The starting design was a 65-residue minibinder that laid two helices against acyl carrier protein from the Agrobacterium tumefaciens complex. All structures and binding outcomes described here came from computational prediction, and none was measured.

Target sequence: MADNNVFERIKNTMVNCQQFPADLITADATIEILGGDSLDDIELSLLLEEEFNIDIHDGTFDVNTPISDIAKAIEGIIANG

Starting design: MNEAELYGALYIVVQMIKYLEAGGASELEEHERQAVIAALDAIMDELRRQYVAAVRARIRRERGQ

Folding the sequences together gives this model.
Amino acid sequence: MADNNVFERIKNTMVNCQQFPADLITADATIEILGGDSLDDIELSLLLEEEFNIDIHDGTFDVNTPISDIAKAIEGIIANG
Amino acid sequence: MNEAELYGALYIVVQMIKYLEAGGASELEEHERQAVIAALDAIMDELRRQYVAAVRARIRRERGQ
Repeated sequence: MADNNVFERIKNTMVNCQQFPADLITADATIEILGGDSLDDIELSLLLEEEFNIDIHDGTFDVNTPISDIAKAIEGIIANG
Repeated sequence: MNEAELYGALYIVVQMIKYLEAGGASELEEHERQAVIAALDAIMDELRRQYVAAVRARIRRERGQ
């Protein structure tokens, strides 16, 4: 992983662009647990496409996906791209 | 629909699903409630596809300039 891991970049995006509380974003947190909904999920997908310069297809993650698993999915897309 | 209209439609559909999941529309039996949620999920999925496409198209135009 580069000097900023994928998890930390996702967390920063959620904090800075979606105003999720930084102290509650842990590896096993989910959008749903943080009080978000499907609209937050859609927005995060688009924000992460921009952050990582990748295409994220429907179903890659949802409101119940742990943030660490979102990071793994992103890592997988980057590795295959 | 333009990007703003798609976002507004998505917002409303998401609120309707949340309302039903929270037990709203008490006159519905549980199987009816779940059927309506499933229908709204299908609508949300279509709006999501259109919204994502609209956002991606705008971003490509901005970067192509």

The binder covered a helical stretch of the target where Leu39, Ile42 and Leu46 formed a nonpolar strip among acidic residues. From the binder's first helix, Tyr7 and Tyr11 rested on target Leu39, Leu10 on Ile42, and Val14 and Lys18 on Asp37. From its second, Met44 met target Ser38, Tyr51 spanned Ile42 and Leu46, and Val52 and Val55 touched Leu46. Binder Lys18, Arg48, Arg56 and Arg63 formed salt bridges with the surrounding acids.

## Round 1: Tyr7Ala

With Tyr7Ala introduced, the predicted verdict for binding was impairment. The tyrosine had covered target Leu39 and hydrogen-bonded to Glu43, whereas alanine only grazed Leu39. The binder shifted, gaining second-helix contacts while its Leu10, Tyr11 and Val14 lost theirs, which suggests that the tyrosine helped seat the first helix.

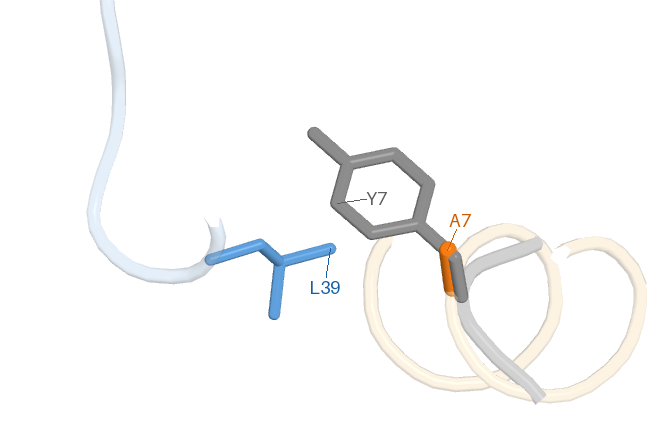
Tyr7Ala near target Leu39, overlaid on the new pose, with the old side chain gray, the new one orange and target residues blue. The close-ups each come from a single predicted structure, whose polar contacts are dashed; the text follows the consensus of the predictions, so the two can differ.

## Round 2: Tyr7Phe/Leu10Lys

In the Tyr7Phe/Leu10Lys variant, predicted recognition of the target was far poorer, and no reliable pose emerged. Phenylalanine lacks the hydroxyl that had bonded to target Glu43, and lysine put a charge where leucine had met nonpolar Ile42. Either change could have been responsible.

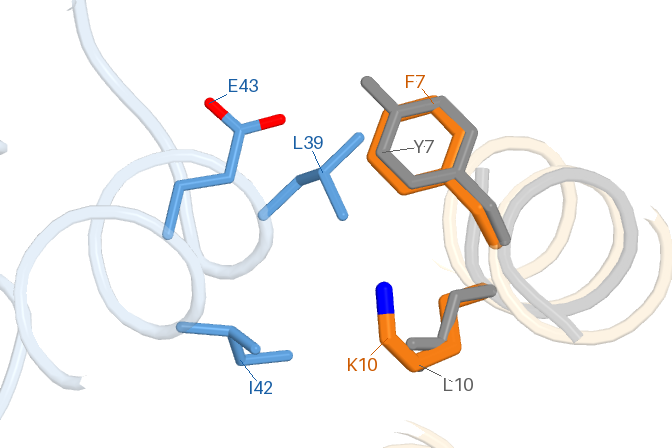
Tyr7Phe/Leu10Lys laid onto the earlier pose, with target Leu39, Ile42 and Glu43.

## Round 3: Val55Ile

Val55Ile was computed to be strongly detrimental. Valine on the second helix had sat against target Leu46, and with isoleucine the binder could not be placed with confidence. The difference is a single methylene, so the position may have had little room to spare.

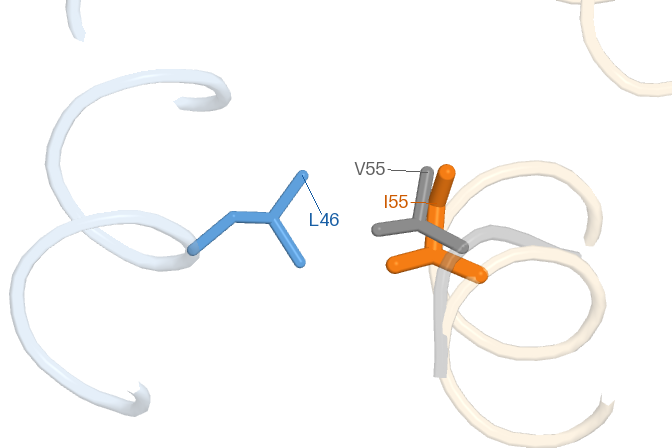
Val55Ile beside target Leu46.

## Round 4: Leu10Arg/Val14Asp

The Leu10Arg/Val14Asp variant was predicted to be a far worse binder than the working design, with no dependable pose. Arginine replaced a nonpolar partner of target Ile42, and aspartate brought a negative charge toward target Asp37. Charge burial and repulsion were both plausible causes.

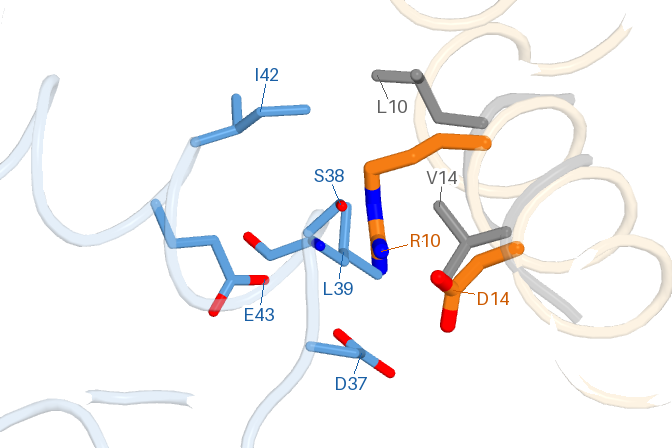
Leu10Arg/Val14Asp laid onto the earlier pose, with target Asp37, Leu39 and Ile42.

## Round 5: Tyr11Glu

With Tyr11Glu, the binder was predicted to underperform the working design by a wide margin. The ring had lain on target Leu39, and without it the placement became uncertain. Glutamate probably offered poor cover for a leucine while adding negative charge near an acidic surface.

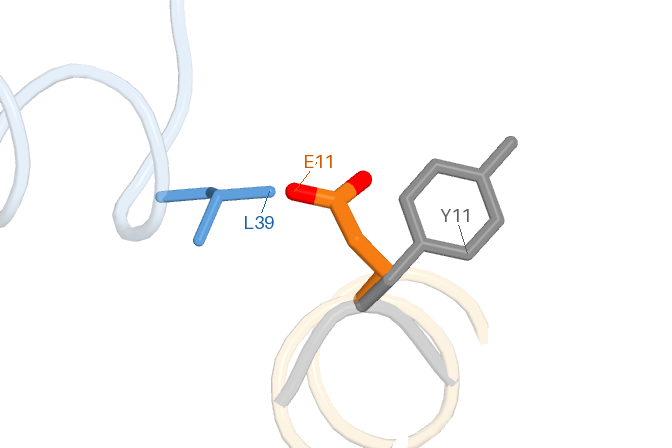
Tyr11Glu laid onto the earlier pose, with target Leu39.

## Round 6: Arg56Phe

Introducing Arg56Phe brought a prediction of severe impairment. This second-helix arginine had formed a salt bridge with target Glu49 and a hydrogen bond to the backbone of target Ile56. Phenylalanine can make neither, which may explain why no convincing complex was found.

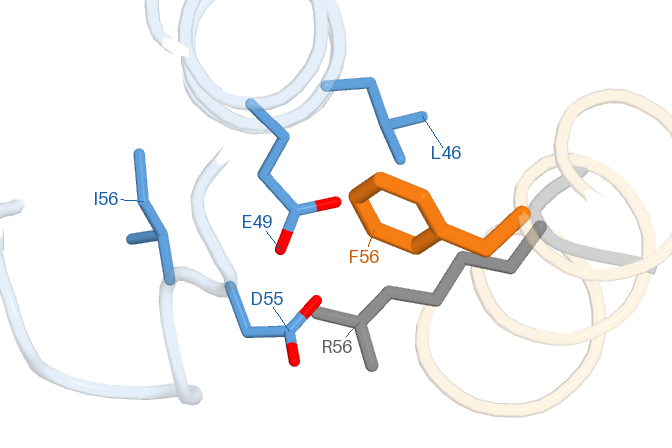
Arg56Phe laid onto the earlier pose, with target Leu46, Glu49, Asp55 and Ile56.

## Round 7: Tyr51Ser/Arg63Gln

In the Tyr51Ser/Arg63Gln variant, modelled recognition was much poorer and the pose was unresolved. Serine is too short to span target Ile42 and Leu46 as the tyrosine had, and neutral glutamine cannot keep the salt bridge to target Glu50. The two losses could not be weighed separately.

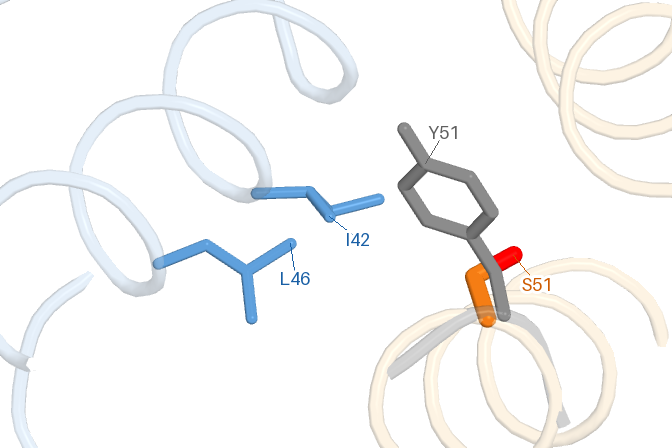
Tyr51Ser laid onto the earlier pose, with target Ile42 and Leu46.

## Round 8: Arg63Lys

For Arg63Lys, the computed verdict was strongly detrimental. Arginine, near the binder's C-terminus, had paired with target Glu50. Lysine still touched that residue but moved its salt bridge to target Glu51. So modest a rearrangement did not explain the size of the loss.

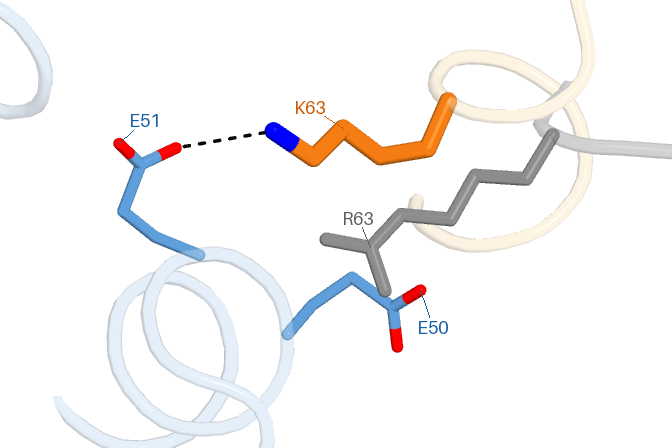
Arg63Lys overlaid on the new pose, with target Glu50 and Glu51.

## Round 9: Tyr7Gln

The Tyr7Gln variant was modelled as a worse binder than the working design, still the starting sequence. Glutamine kept contact with target Leu39 but lost the hydrogen bond to Glu43. As with alanine, the pose shifted toward second-helix contacts, this time at the expense of binder Leu10, Val14 and Lys18. Merely reaching Leu39 was apparently not enough to hold the first helix in place.

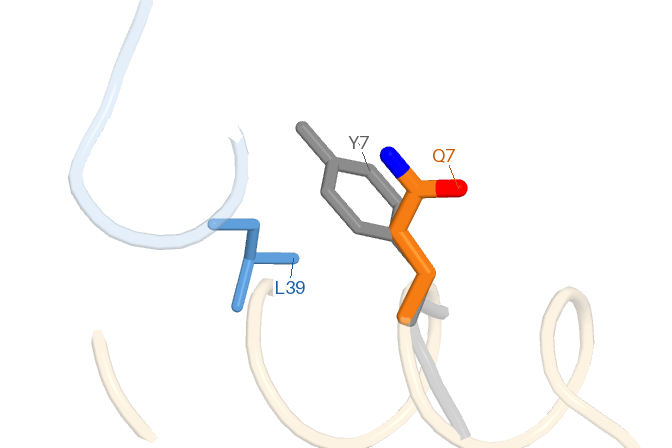
Tyr7Gln overlaid on the new pose, with target Leu39.

## Round 10: Met44Phe

With Met44Phe, the binder was predicted to outperform the working design, and the change was kept. Methionine had reached only target Ser38, while phenylalanine also lay against Ile42. The broad, rigid ring probably covered more of the nonpolar strip, enough to outweigh the loss of a salt bridge between binder Arg48 and target Asp41.

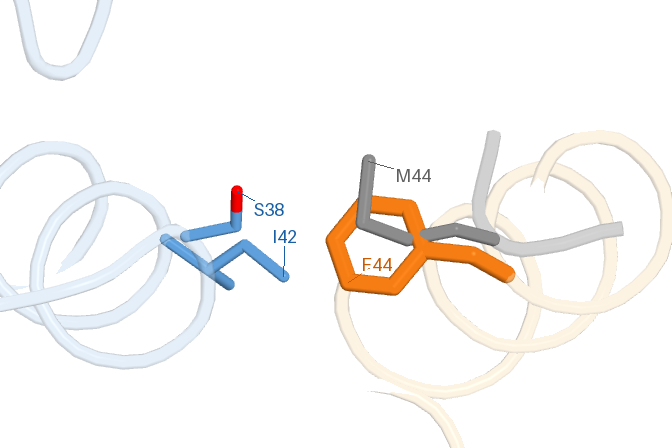
Met44Phe beside target Ser38 and Ile42.

## Round 11: Val14Leu/Val52Ile

When Val14Leu/Val52Ile was introduced, the predicted verdict was improvement, and both changes were carried forward. Val14 had touched only target Asp37, whereas the longer leucine also reached Ser38 and Leu39. On the second helix, Ile52 kept valine's contact with target Leu46. Both added nonpolar bulk that may have filled out the interface, but neither was tested alone.

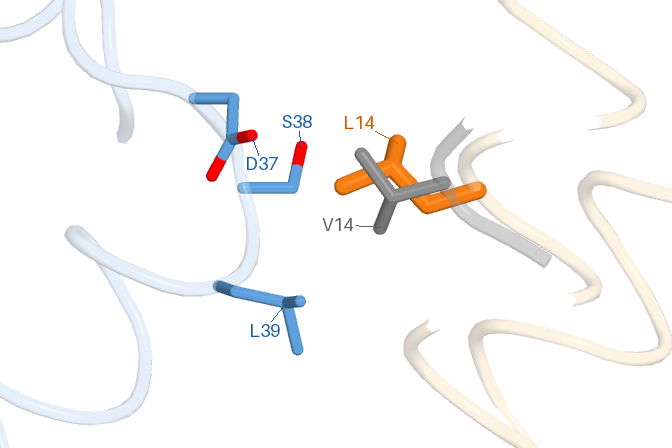
Val14Leu beside target Asp37, Ser38 and Leu39.

## Round 12: Arg56Met

In the Arg56Met variant, recognition was predicted to be far poorer, with no trustworthy pose. Methionine is long and flexible like arginine, but cannot pair with target Glu49 or donate a hydrogen bond to the backbone of target Ile56. Together with Arg56Phe, this pointed to a need for the charged tip.

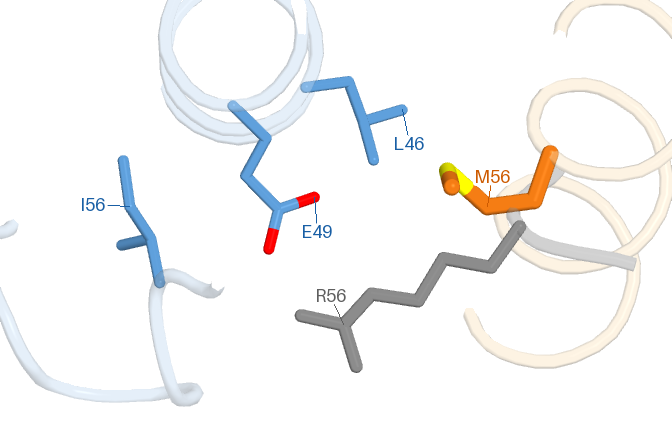
Arg56Met beside target Leu46, Glu49 and Ile56.

## Round 13: Lys18Ala/Ile52Ala

Lys18Ala/Ile52Ala was computed to be highly detrimental and left the binder's position in doubt. One alanine removed the first helix's salt bridge to target Asp37, and the other cut back the second helix's cover of target Leu46. Either loss, or both, may have mattered.

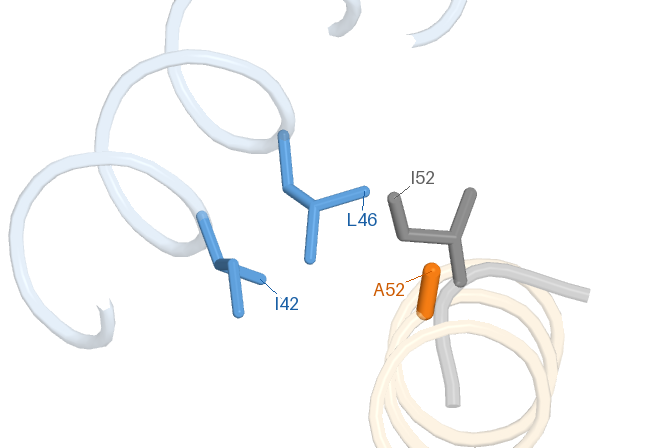
Ile52Ala beside target Ile42 and Leu46.

## Round 14: Glu29Asp/Tyr51Leu

The Glu29Asp/Tyr51Leu variant was expected to be a worse binder than the working design. Binder position 29, in the loop, had no lasting target contact in either form. Tyr51 had covered target Ile42 and Leu46, while leucine only brushed Ile42. Binder Arg63 also traded its salt bridge with target Glu50 for a hydrogen bond to Asn53. Losing the ring seemed the likelier cause, though it was not isolated.

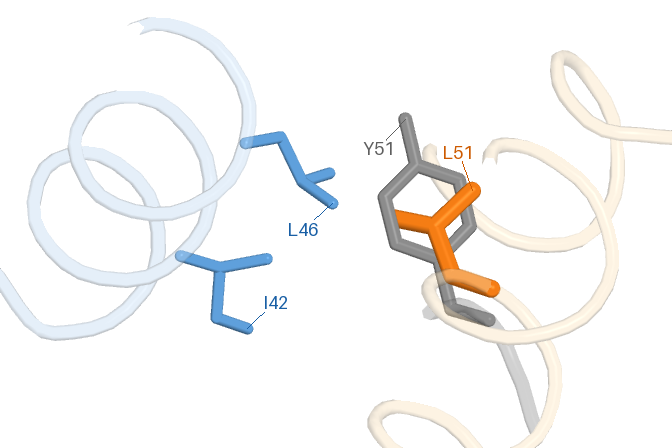
Tyr51Leu beside target Ile42 and Leu46.

## Round 15: Tyr11His/Leu14Pro

With Tyr11His/Leu14Pro, predicted binding fell far below that of the working design. Histidine stayed on target Leu39 and added a hydrogen bond to Asp37, but proline gave up leucine's contacts with Asp37, Ser38 and Leu39. Binder Leu10 also left target Ile42, and Lys18 left Asp37. Proline lacks the backbone hydrogen that a helix relies on, so it may have distorted the first helix.

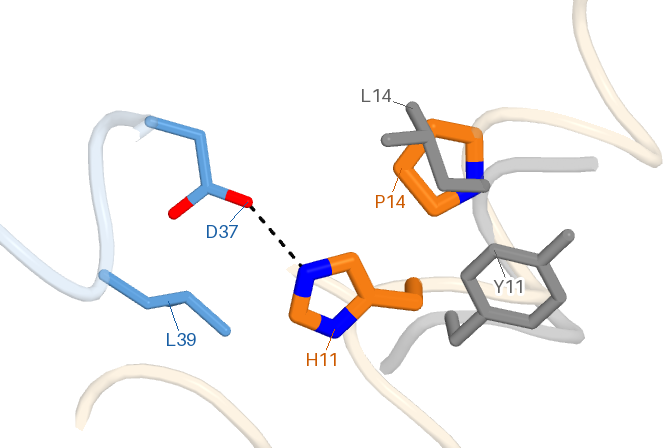
Tyr11His/Leu14Pro overlaid on the new pose, with target Asp37 and Leu39.

## Round 16: Ile59Arg

Introducing Ile59Arg gave a predicted improvement, and the change joined the working design. Isoleucine, late in the second helix, had scarcely reached target Glu50. Arginine lay along target Leu46 and Glu50, hydrogen-bonded to the Leu46 backbone, and formed salt bridges with Glu49 and Glu50. Its nonpolar stem and positive tip appeared to suit the border between the strip and the acids.

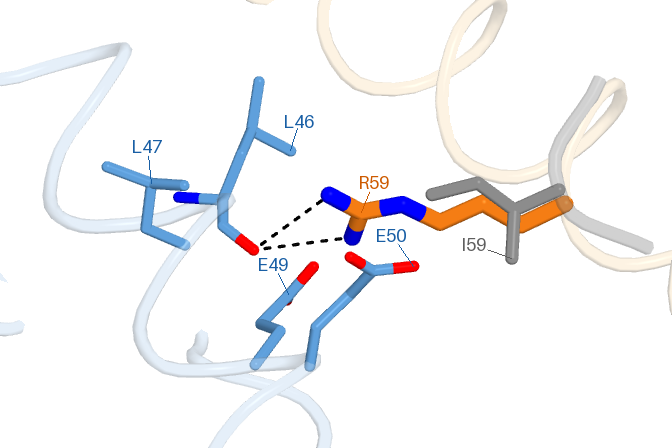
Ile59Arg beside target Leu46, Leu47, Glu49 and Glu50.

## Round 17: Phe44Leu

In the Phe44Leu variant, computed recognition was poorer. Leucine lost the ring's contact with target Ile42 and only skimmed Ser38, and a regained hydrogen bond from binder Tyr7 to target Glu43 did not compensate. Like methionine, leucine seemed to lack the shape needed to cover both residues.

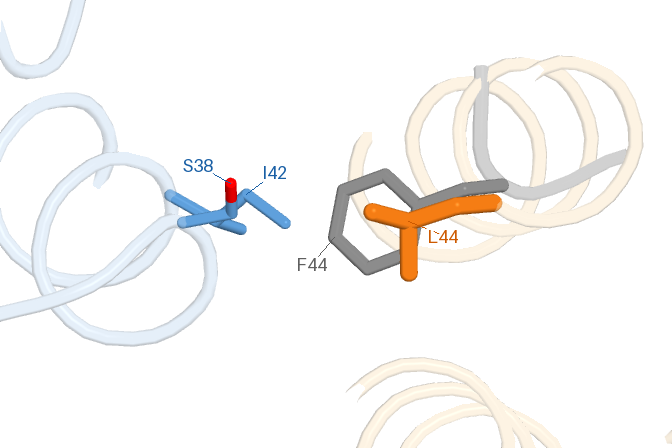
Phe44Leu beside target Ser38 and Ile42.

## Round 18: Leu10Phe

For Leu10Phe, the predicted verdict was strongly detrimental. Leucine by then touched target Leu39 and Ile42, and phenylalanine touched the same pair, so the contacts did not explain the result. The ring may have been too bulky for this spot.

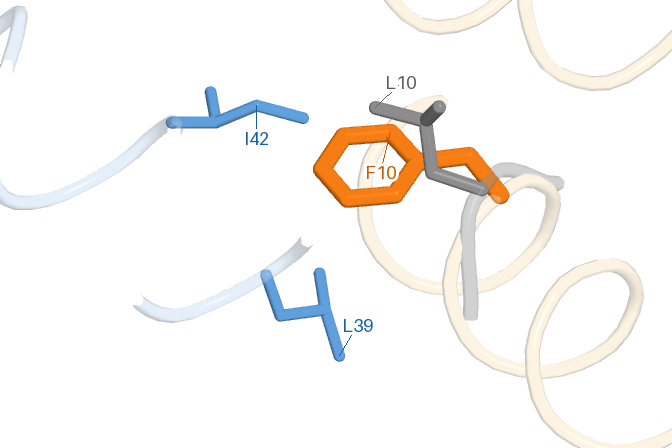
Leu10Phe beside target Leu39 and Ile42.

## The final design

The best design was Val14Leu/Met44Phe/Val52Ile/Ile59Arg. It was predicted to bind far better than the starting design, and its interface was modelled with confidence.

Final sequence: MNEAELYGALYIVLQMIKYLEAGGASELEEHERQAVIAALDAIFDELRRQYIAAVRARRRRERGQ

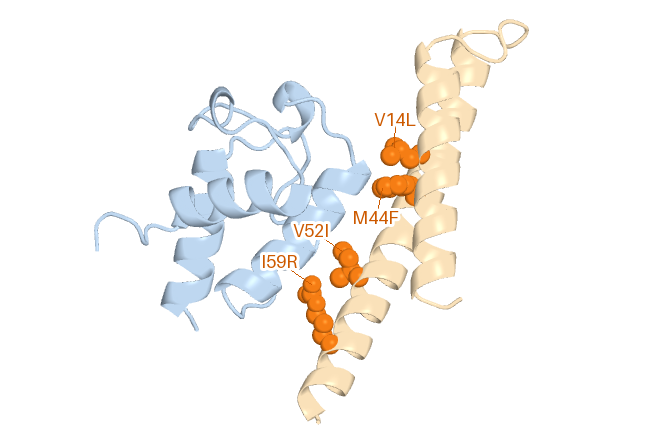
The final complex, with the target pale blue, the binder pale orange and the side chains that differ from the start as orange spheres.

## What the target wants

The predictions favored closely fitted nonpolar cover of target Leu39, Ile42 and Leu46. On the binder, that meant aromatic rings at Tyr7, Tyr11, Phe44 and Tyr51, and aliphatic side chains at Leu10, Leu14, Ile52 and Val55. The evidence for positions 14, 51 and 52 came only from paired changes.

Around that strip, they favored positive charge. Binder Lys18 paired with target Asp37, Arg48 with Asp58, Arg56 with Glu49, and Arg59 with Glu49 and Glu50. The last two arginines also hydrogen-bonded to the target backbone, and single changes supported both. Arginine was preferred to lysine at binder position 63, although it was not among the final contacts.

The predictions argued against shrinking the interface aromatics, enlarging Leu10 or Val55, and making position 56 nonpolar. Variants with a charge at binder position 10, an acid at 11 or 14, or a proline at 14 also fared badly.